Engineer: How does a small binder cover greasy helix surfaces while also accommodating the charged side chains around them? That is the problem at this site on V-type proton ATPase subunit E from Deinococcus deserti.

The target sequence is: MALDKLLEQEAQSEIERIRAEARDRSQMIVAQAQERAQALIESRQRALETQRQAGIVRARSAADLDLNAARLTASESGMSQVYELVNQQITEITRVPEYRDILGRLIYQAREVITDAEAVEVNPAEAALARELVHDIAVRENPAIQGGVRVVARGGKSGITNTLAGRLERVRGELAPQVSRLLAE

The starting minibinder, 63 residues long, is: MTKKEIKILMLFLDELRKQISPPGDHTKSVLIALKAAGLPIAKDSPDIKEVEKFFDEKIKKAN

Backbone model:
């Protein structure tokens, strides 16, 4: 009888330990799921805030563009008007997340021309992004550069500037015959 | 914007894209950025659909 009672008490104690362990494990599973859910919510909130800021920038840019378009319509040819409107939008291009890839390409293109690069020069507003893209040479701030890069050769006396505005000016020159033909139709 | 001006806009943006398109996997990002620049310019034009279609077709085929 004493042995039977002792074995029953040991069995009951073991059952309660197993139940306590199951409760602890269940609580840990829920806590881990809550932690993962919270991390996902926070990640999504950051992504939505980025999208929201981009949308505000686009809305403000659209309003400024309307004002500038009204100023230009009375005095410019169709080609000059379109060129100026696109040129004004270049700043907005630098503010969207996709600009990172554009800046990386502008840097890459300039470095193909300047093979002995000492530094890249970018606008102060773009310097943090440029430092994420370039690690082997210096990143210098130059407020005269906007929407791209100037790559400086060793010795500091030569370099190449590769910006969206410079590319757009080149495009205007290259498209002049096509645009002239289109306007004649 | 006139219809001819919308065509000029698309020519400018497409040629700019060609000059700055990344190789391989980054072409979509360039197209998205240029669409974002072009749509506000065309927003009051009845031909904005042509600008949207131009970019959306290219984005579908991008990496």
């Amino acid at each position: 009888m004493a042995l039977d009672k002792l074995l029953e008490q040991e069995a009951q104690s073991e059952i309660e330990r197993i139940r306590a362990e199951a409760r602890d494990r269940s609580q840990m599973i829920v806590a881990q799921a809550q932690e993962r859910a919270q991390a996902l919510i926070e990640s999504r909130q950051r992504a939505l805030e980025t999208q929201r800021q981009a949308g505000i920038v686009r809305a403000r840019s659209a309003a400024d563009l309307d004002l500038n378009a009204a100023r230009l319509t009375a005095s410019e040819s169709g080609m000059s008007q379109v060129y100026e409107l696109v040129n004004q939008q270049i700043t907005e291009i630098t503010r969207v997340p996709e600009y990172r890839d554009i800046l990386g390409r502008l840097i890459y293109q300039a470095r193909e021309v300047i093979t002995d690069a000492e530094a890249v020069e970018v606008n102060p507003a773009e310097a943090a992004l440029a430092r994420e893209l370039v690690h082997d040479i210096a990143v210098r701030e130059n407020p005269a550069i906007q929407g791209g890069v100037r790559v400086v050769a060793r010795g500091g006396k030569s370099g190449i500037t590769n910006t969206l505005a410079g590319r757009l000016e080149r495009v205007r020159g290259e498209l002049a015959p096509q645009v002239s033909r289109l306007l004649a139709e | 914007m006139t219809k001819k001006e919308i065509k000029i806009l698309m020519l400018f943006l497409d040629e700019l894209r060609k000059q700055i398109s990344p190789p391989g996997d980054h072409t979509k990002s360039v197209l998205i950025a240029l669409k974002a620049a072009g749509l506000p310019i065309a927003k009051d034009s009845p031909d904005i659909k042509e600008v949207e279609k131009f970019f959306d077709e290219k984005i579908k085929k991008a990496n």

Analyst: Burying hydrocarbon is generally favorable, while burying a charge without a partner is costly. All structures and outcomes here are computed, with each verdict resting on a model's score for the interface and no laboratory measurement. Each mutant is built on, and compared with, the best design so far, the incumbent.

Engineer: What happens with Pro23 to Asp, in the loop between the binder's helices?

Analyst: Pro23 has no lasting contact with the target. The replacement is predicted to boost binding, and this mutant becomes the incumbent. Asp23 forms a salt bridge with target Arg105, and binder Asp25 settles against the same arginine. Charge pairing probably helps anchor the loop.

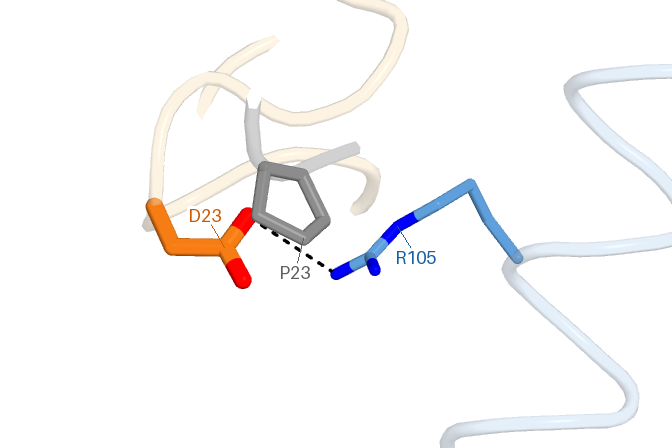
Pro23 to Asp is shown near target Arg105, with the old side chain gray, the new one orange and the target residue blue. These views use one predicted model apiece and draw its polar contacts as dashes; some don't hold up in repeat predictions, and the text doesn't count them.

Engineer: And Leu16 to Met, in the first helix?

Analyst: Leu16 rests against target Arg167 and Leu168. The mutant scores far below the incumbent. Methionine keeps both neighbors and adds target Ile90 and Leu164, while contacts earlier in the binder's helix rearrange. These changes do not readily explain so large a drop.

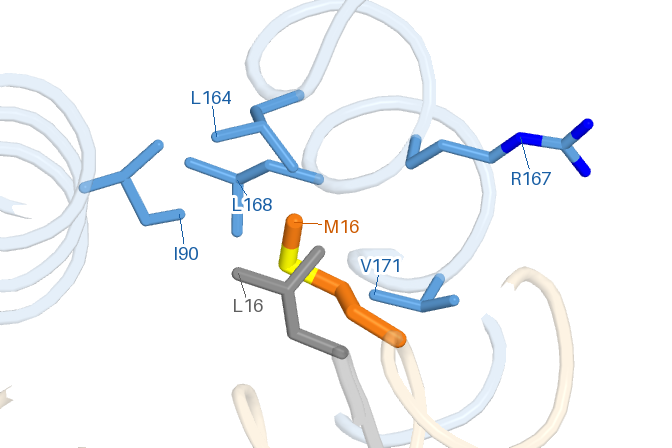
Leu16 to Met is shown among target Ile90, Leu164, Arg167, Leu168 and Val171.

Engineer: What about Ile41 to Met, in the second helix?

Analyst: Ile41 lies against target Leu85, Val86 and Gln89. The replacement is predicted to destabilize the complex greatly. Methionine touches the same residues, but binder Leu16, Ile20 and Asp25 each lose some packing. The stiffer, branched isoleucine may seat the binder better.

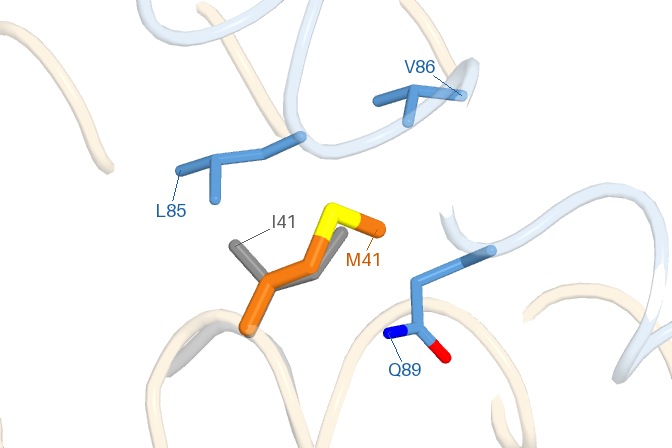
Ile41 to Met appears beside target Leu85, Val86 and Gln89.

Engineer: Suppose His26 to Ala comes with Ala37 to Met.

Analyst: His26, in the loop, touches target Asp101 and Arg105, and Ala37, in the second helix, meets target Ile93. The pair is slightly inferior by the score. Ala26 makes no lasting contact, while Met37 spreads over target Gln89, Ile90 and Ile93. Some first-helix packing is lost, and either replacement could be responsible.

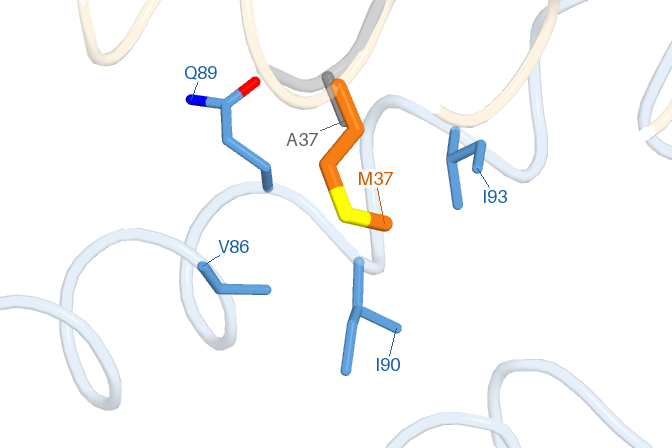
Ala37 to Met is drawn with target Val86, Gln89, Ile90 and Ile93.

Engineer: How do Asp25 to Lys and Pro40 to Ile fare together?

Analyst: Asp25 has a salt bridge to target Arg105, and Pro40, in the second helix, only grazes target Gln89. The score is essentially unchanged, so the incumbent stays. Lys25 hardly reaches the arginine, while Ile40 leans on the glutamine. A loss and a gain may cancel, or both may be small.

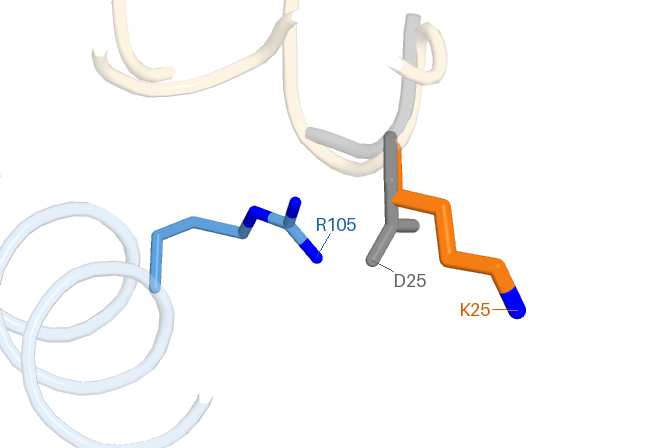
Asp25 to Lys is shown next to target Arg105.

Engineer: What of Gln19 to Tyr with Ile20 to Thr, at the end of the first helix?

Analyst: Gln19 touches target Arg167 and Val171 and hydrogen-bonds to Glu174 and, through backbone, Gln109. Ile20 lies against target Ile102, Arg105 and Leu164. This mutant is predicted to bind much more weakly. Tyr19 finds hydrogen bonds with target Arg105, Gln109 and Arg167, but Thr20 retains only Ile102 and the binder shifts position. Added bulk at 19 or lost hydrocarbon at 20 could be unseating it.

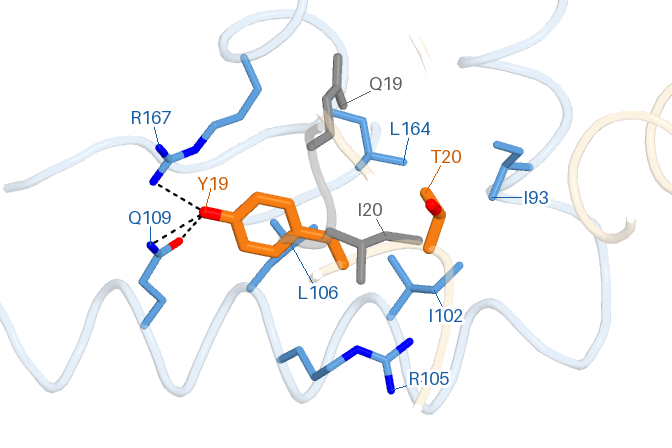
Gln19 to Tyr and Ile20 to Thr appear with target residues including Ile102, Arg105, Gln109 and Arg167.

Engineer: And Leu16 to Met combined with Val30 to Ile?

Analyst: Leu16 touches target Arg167 and Leu168, and Val30, in the second helix, touches target Ile102. The combination scores slightly above the incumbent, and both replacements carry forward. Met16 now sits on target Leu164 and Leu168, and Ile30 stays on Ile102. Since Met16 alone fares badly, Ile30 makes the difference in this pairing, perhaps because its extra carbon adjusts how the helices sit.

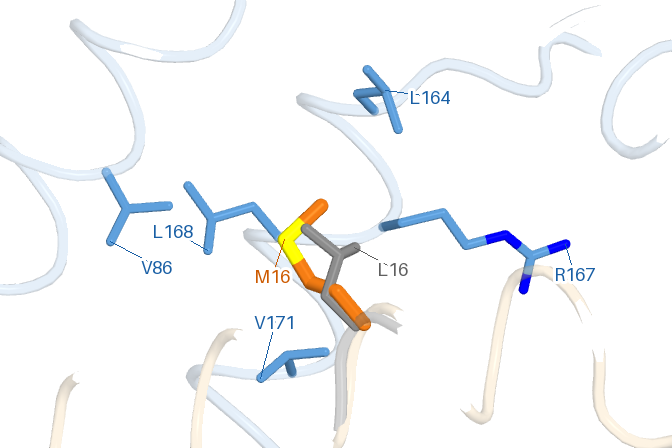
Leu16 to Met is drawn among target Val86, Leu164, Arg167, Leu168 and Val171.

Engineer: What follows from Phe12 to Ile plus Pro40 to Val?

Analyst: Phe12, in the first helix, spans target Met79, Val82, Tyr83, Leu168, Val171, Arg172 and Leu175, while Pro40 skims target Gln89. The mutant is slightly superior by the score and becomes the incumbent. Ile12 covers a smaller patch, target Val82, Tyr83, Val86 and Val171, and Val40 rests on Gln89. A neater fit at 12 or the removal of a helical proline might help, but their shares cannot be separated.

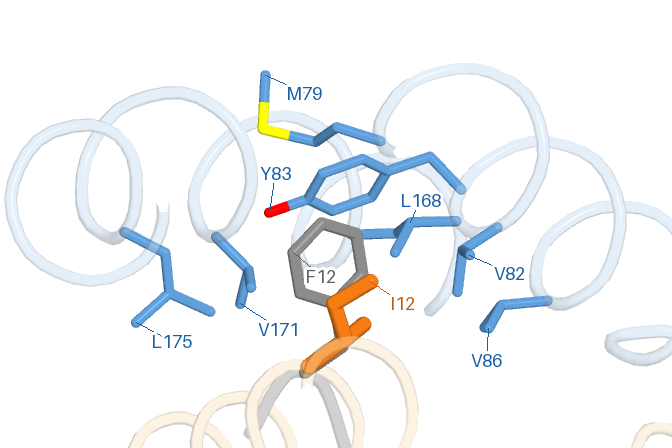
Phe12 to Ile is shown with target residues including Val82, Tyr83, Val86 and Val171.

Engineer: What does Asp23 to Pro do in this setting?

Analyst: Asp23 holds its salt bridge to target Arg105. Restoring proline is predicted to diminish binding. Pro23 has no stable partner, and binder Asp25 loses its own bridge to that arginine. This supports the idea that Asp23 positions the loop.

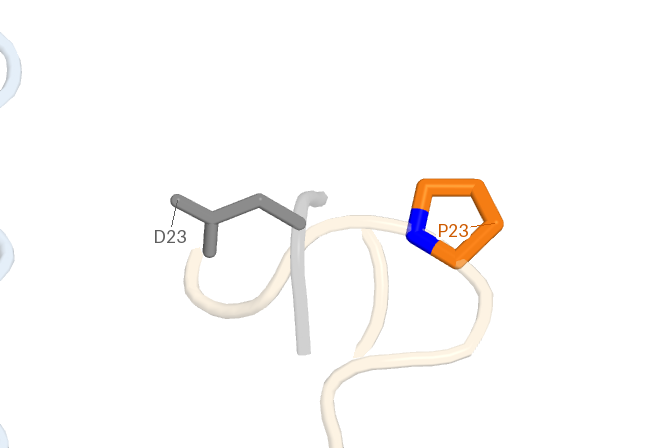
Asp23 to Pro is shown with no target residue near enough to draw.

Engineer: How about Leu13 to Asp with Val40 to Thr?

Analyst: Leu13, in the first helix, touches target Val86, and Val40 touches target Gln89. The score falls far below the incumbent's. Asp13 has no settled contact, Thr40 moves to target Leu85, and binder Leu9 and Ile12 lose target Val82. A charge facing a greasy surface is a plausible cause, though threonine may contribute.

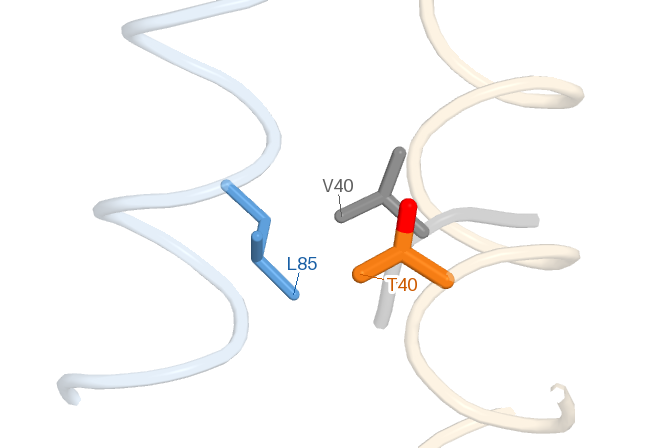
Val40 to Thr appears beside target Leu85.

Engineer: And Ile32 to Arg?

Analyst: Ile32, in the second helix, lies against target Glu98. Predicted binding is about level, and the incumbent remains. Arg32 merely brushes the glutamate and forms no salt bridge. Nearby opposite charges need not pair, and this position seems to contribute little.

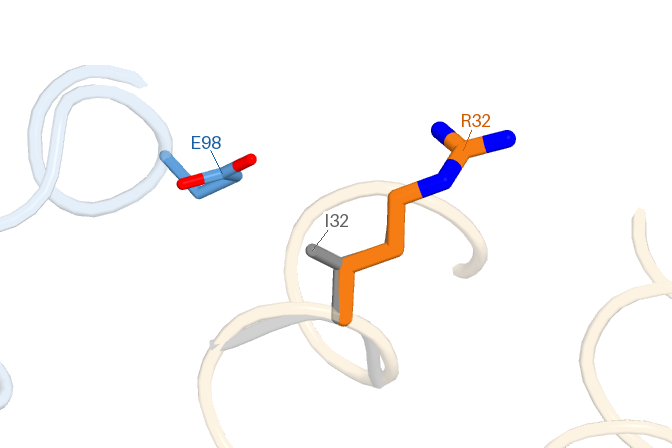
Ile32 to Arg is drawn with target Glu98.

Engineer: What about Lys7 to Leu and Leu13 to Ile, both in the first helix?

Analyst: Lys7 rests on target Leu182, and Leu13 on target Val86. Together the replacements are predicted to destabilize the complex. Leu7 keeps its neighbor, but Ile13 and binder Ile12 both lose Val86. Position 13 may need leucine's shape as well as its greasiness, although neither replacement appears alone.

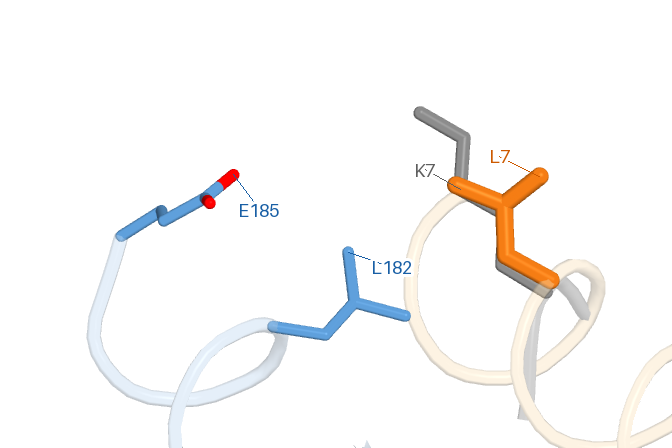
Lys7 to Leu is shown near target Leu182 and Glu185.

Engineer: Suppose Gln19 to Ser accompanies Ile20 to Trp.

Analyst: Gln19 hydrogen-bonds to target Glu174 and Gln109, while Ile20 touches target Arg105 and has backbone hydrogen bonds with it and Gln109. This mutant is far inferior by the score. Ser19 trades Glu174 for target Arg167, and Trp20 reaches widely, including target Ile102, Leu106 and Leu164. Binder residues 12, 13 and 16 all lose packing, so the large ring may prop the helix away, though serine could share the blame.

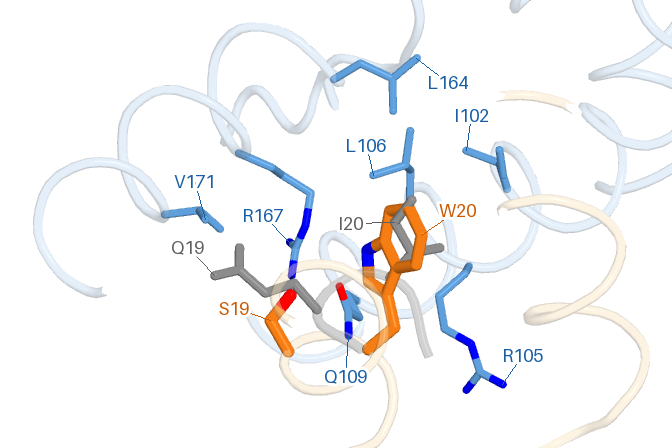
Gln19 to Ser and Ile20 to Trp appear among target residues including Ile102, Arg105, Gln109, Leu164 and Arg167.

Engineer: What do Ile8 to Val and His26 to Ala give?

Analyst: Ile8, in the first helix, meets target Val82, Val179 and Leu183, and His26 meets target Asp101 and Arg105. The score hardly moves, and neither replacement is kept. Both smaller residues retain those neighbors here, which suggests some tolerance for trimming.

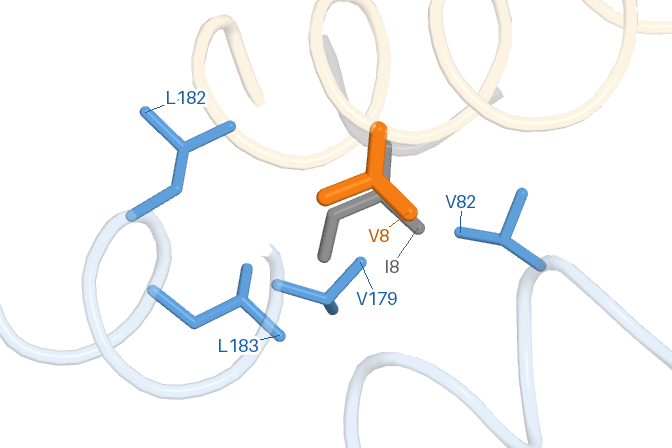
Ile8 to Val is drawn with target Val82, Val179, Leu182 and Leu183.

Engineer: And Ser21 to Ala with Asp25 to Lys, both in the loop?

Analyst: Ser21 lightly brushes target Arg105 and Gln109, and Asp25 bridges to that arginine. The mutant roughly ties with the incumbent, which stays. Ala21 is just as peripheral, and Lys25 gives up the bridge. Both mutants carrying Lys25 come out level, so the acid at 25 appears dispensable.

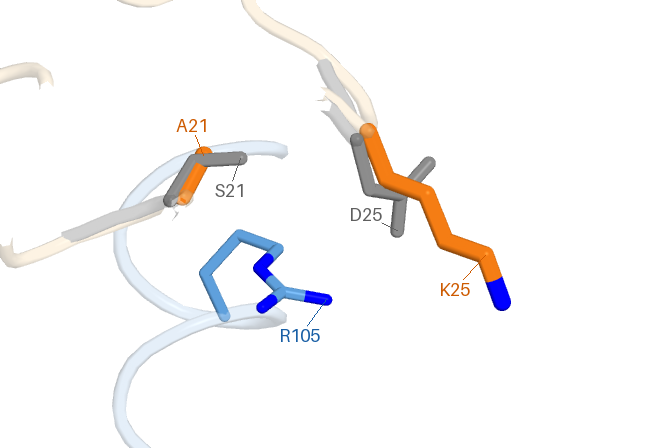
Ser21 to Ala and Asp25 to Lys are shown near target Arg105.

Engineer: How does Met16 to Phe fare with His26 to Glu?

Analyst: Met16 sits on target Leu164 and Leu168, and His26 on target Asp101 and Arg105. The mutant is predicted to bind more weakly. Phe16 adds target Ile90, Arg167 and Val171, but Glu26 disengages and binder Asp23 loses its salt bridge. Repulsion from target Asp101 or crowding by the ring could be displacing the loop.

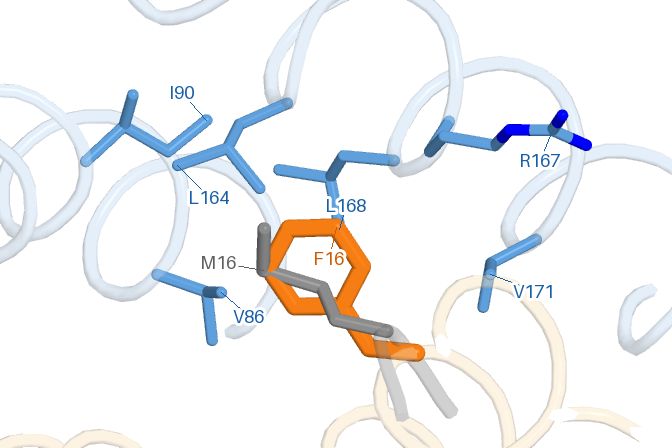
Met16 to Phe appears among target Val86, Ile90, Leu164, Arg167, Leu168 and Val171.

Engineer: Which design ranks highest overall?

Analyst: It is the one carrying Phe12 to Ile, Leu16 to Met, Pro23 to Asp, Val30 to Ile and Pro40 to Val. It scores far above the start, and its interface is predicted with confidence.

Its sequence is: MTKKEIKILMLILDEMRKQISPDGDHTKSILIALKAAGLVIAKDSPDIKEVEKFFDEKIKKAN

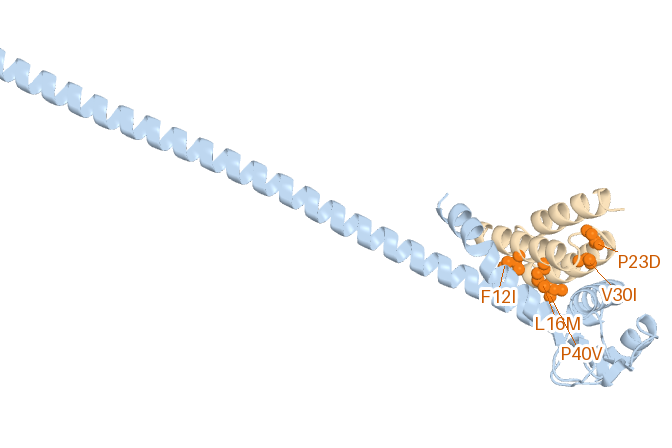
The whole final complex shows the target in pale blue and the binder in pale orange, with side chains that differ from the start as orange spheres.

Engineer: So what does this target want from a binder?

Analyst: The predictions favor moderately sized aliphatic side chains at binder positions 8, 12 and 13, covering the patch around target Val82 and Val86, with leucine apparently preferred at 13. Methionine at 16 is favored only alongside Ile30, which rests on target Ile102. Position 41 does much better with isoleucine than methionine, and valine is accommodated at 40. The clearest polar preference is Asp23 facing target Arg105, whereas binder positions 21, 25 and 32 look tolerant.

They also favor keeping binder Gln19 and Ile20 together. Mutants with an acid at 13 or 26, or an aromatic ring at 16, 19 or 20, all score lower, though each carries a second replacement. Avoid adding bulk merely to touch more of the target, since in these models a local gain often comes with lost packing elsewhere.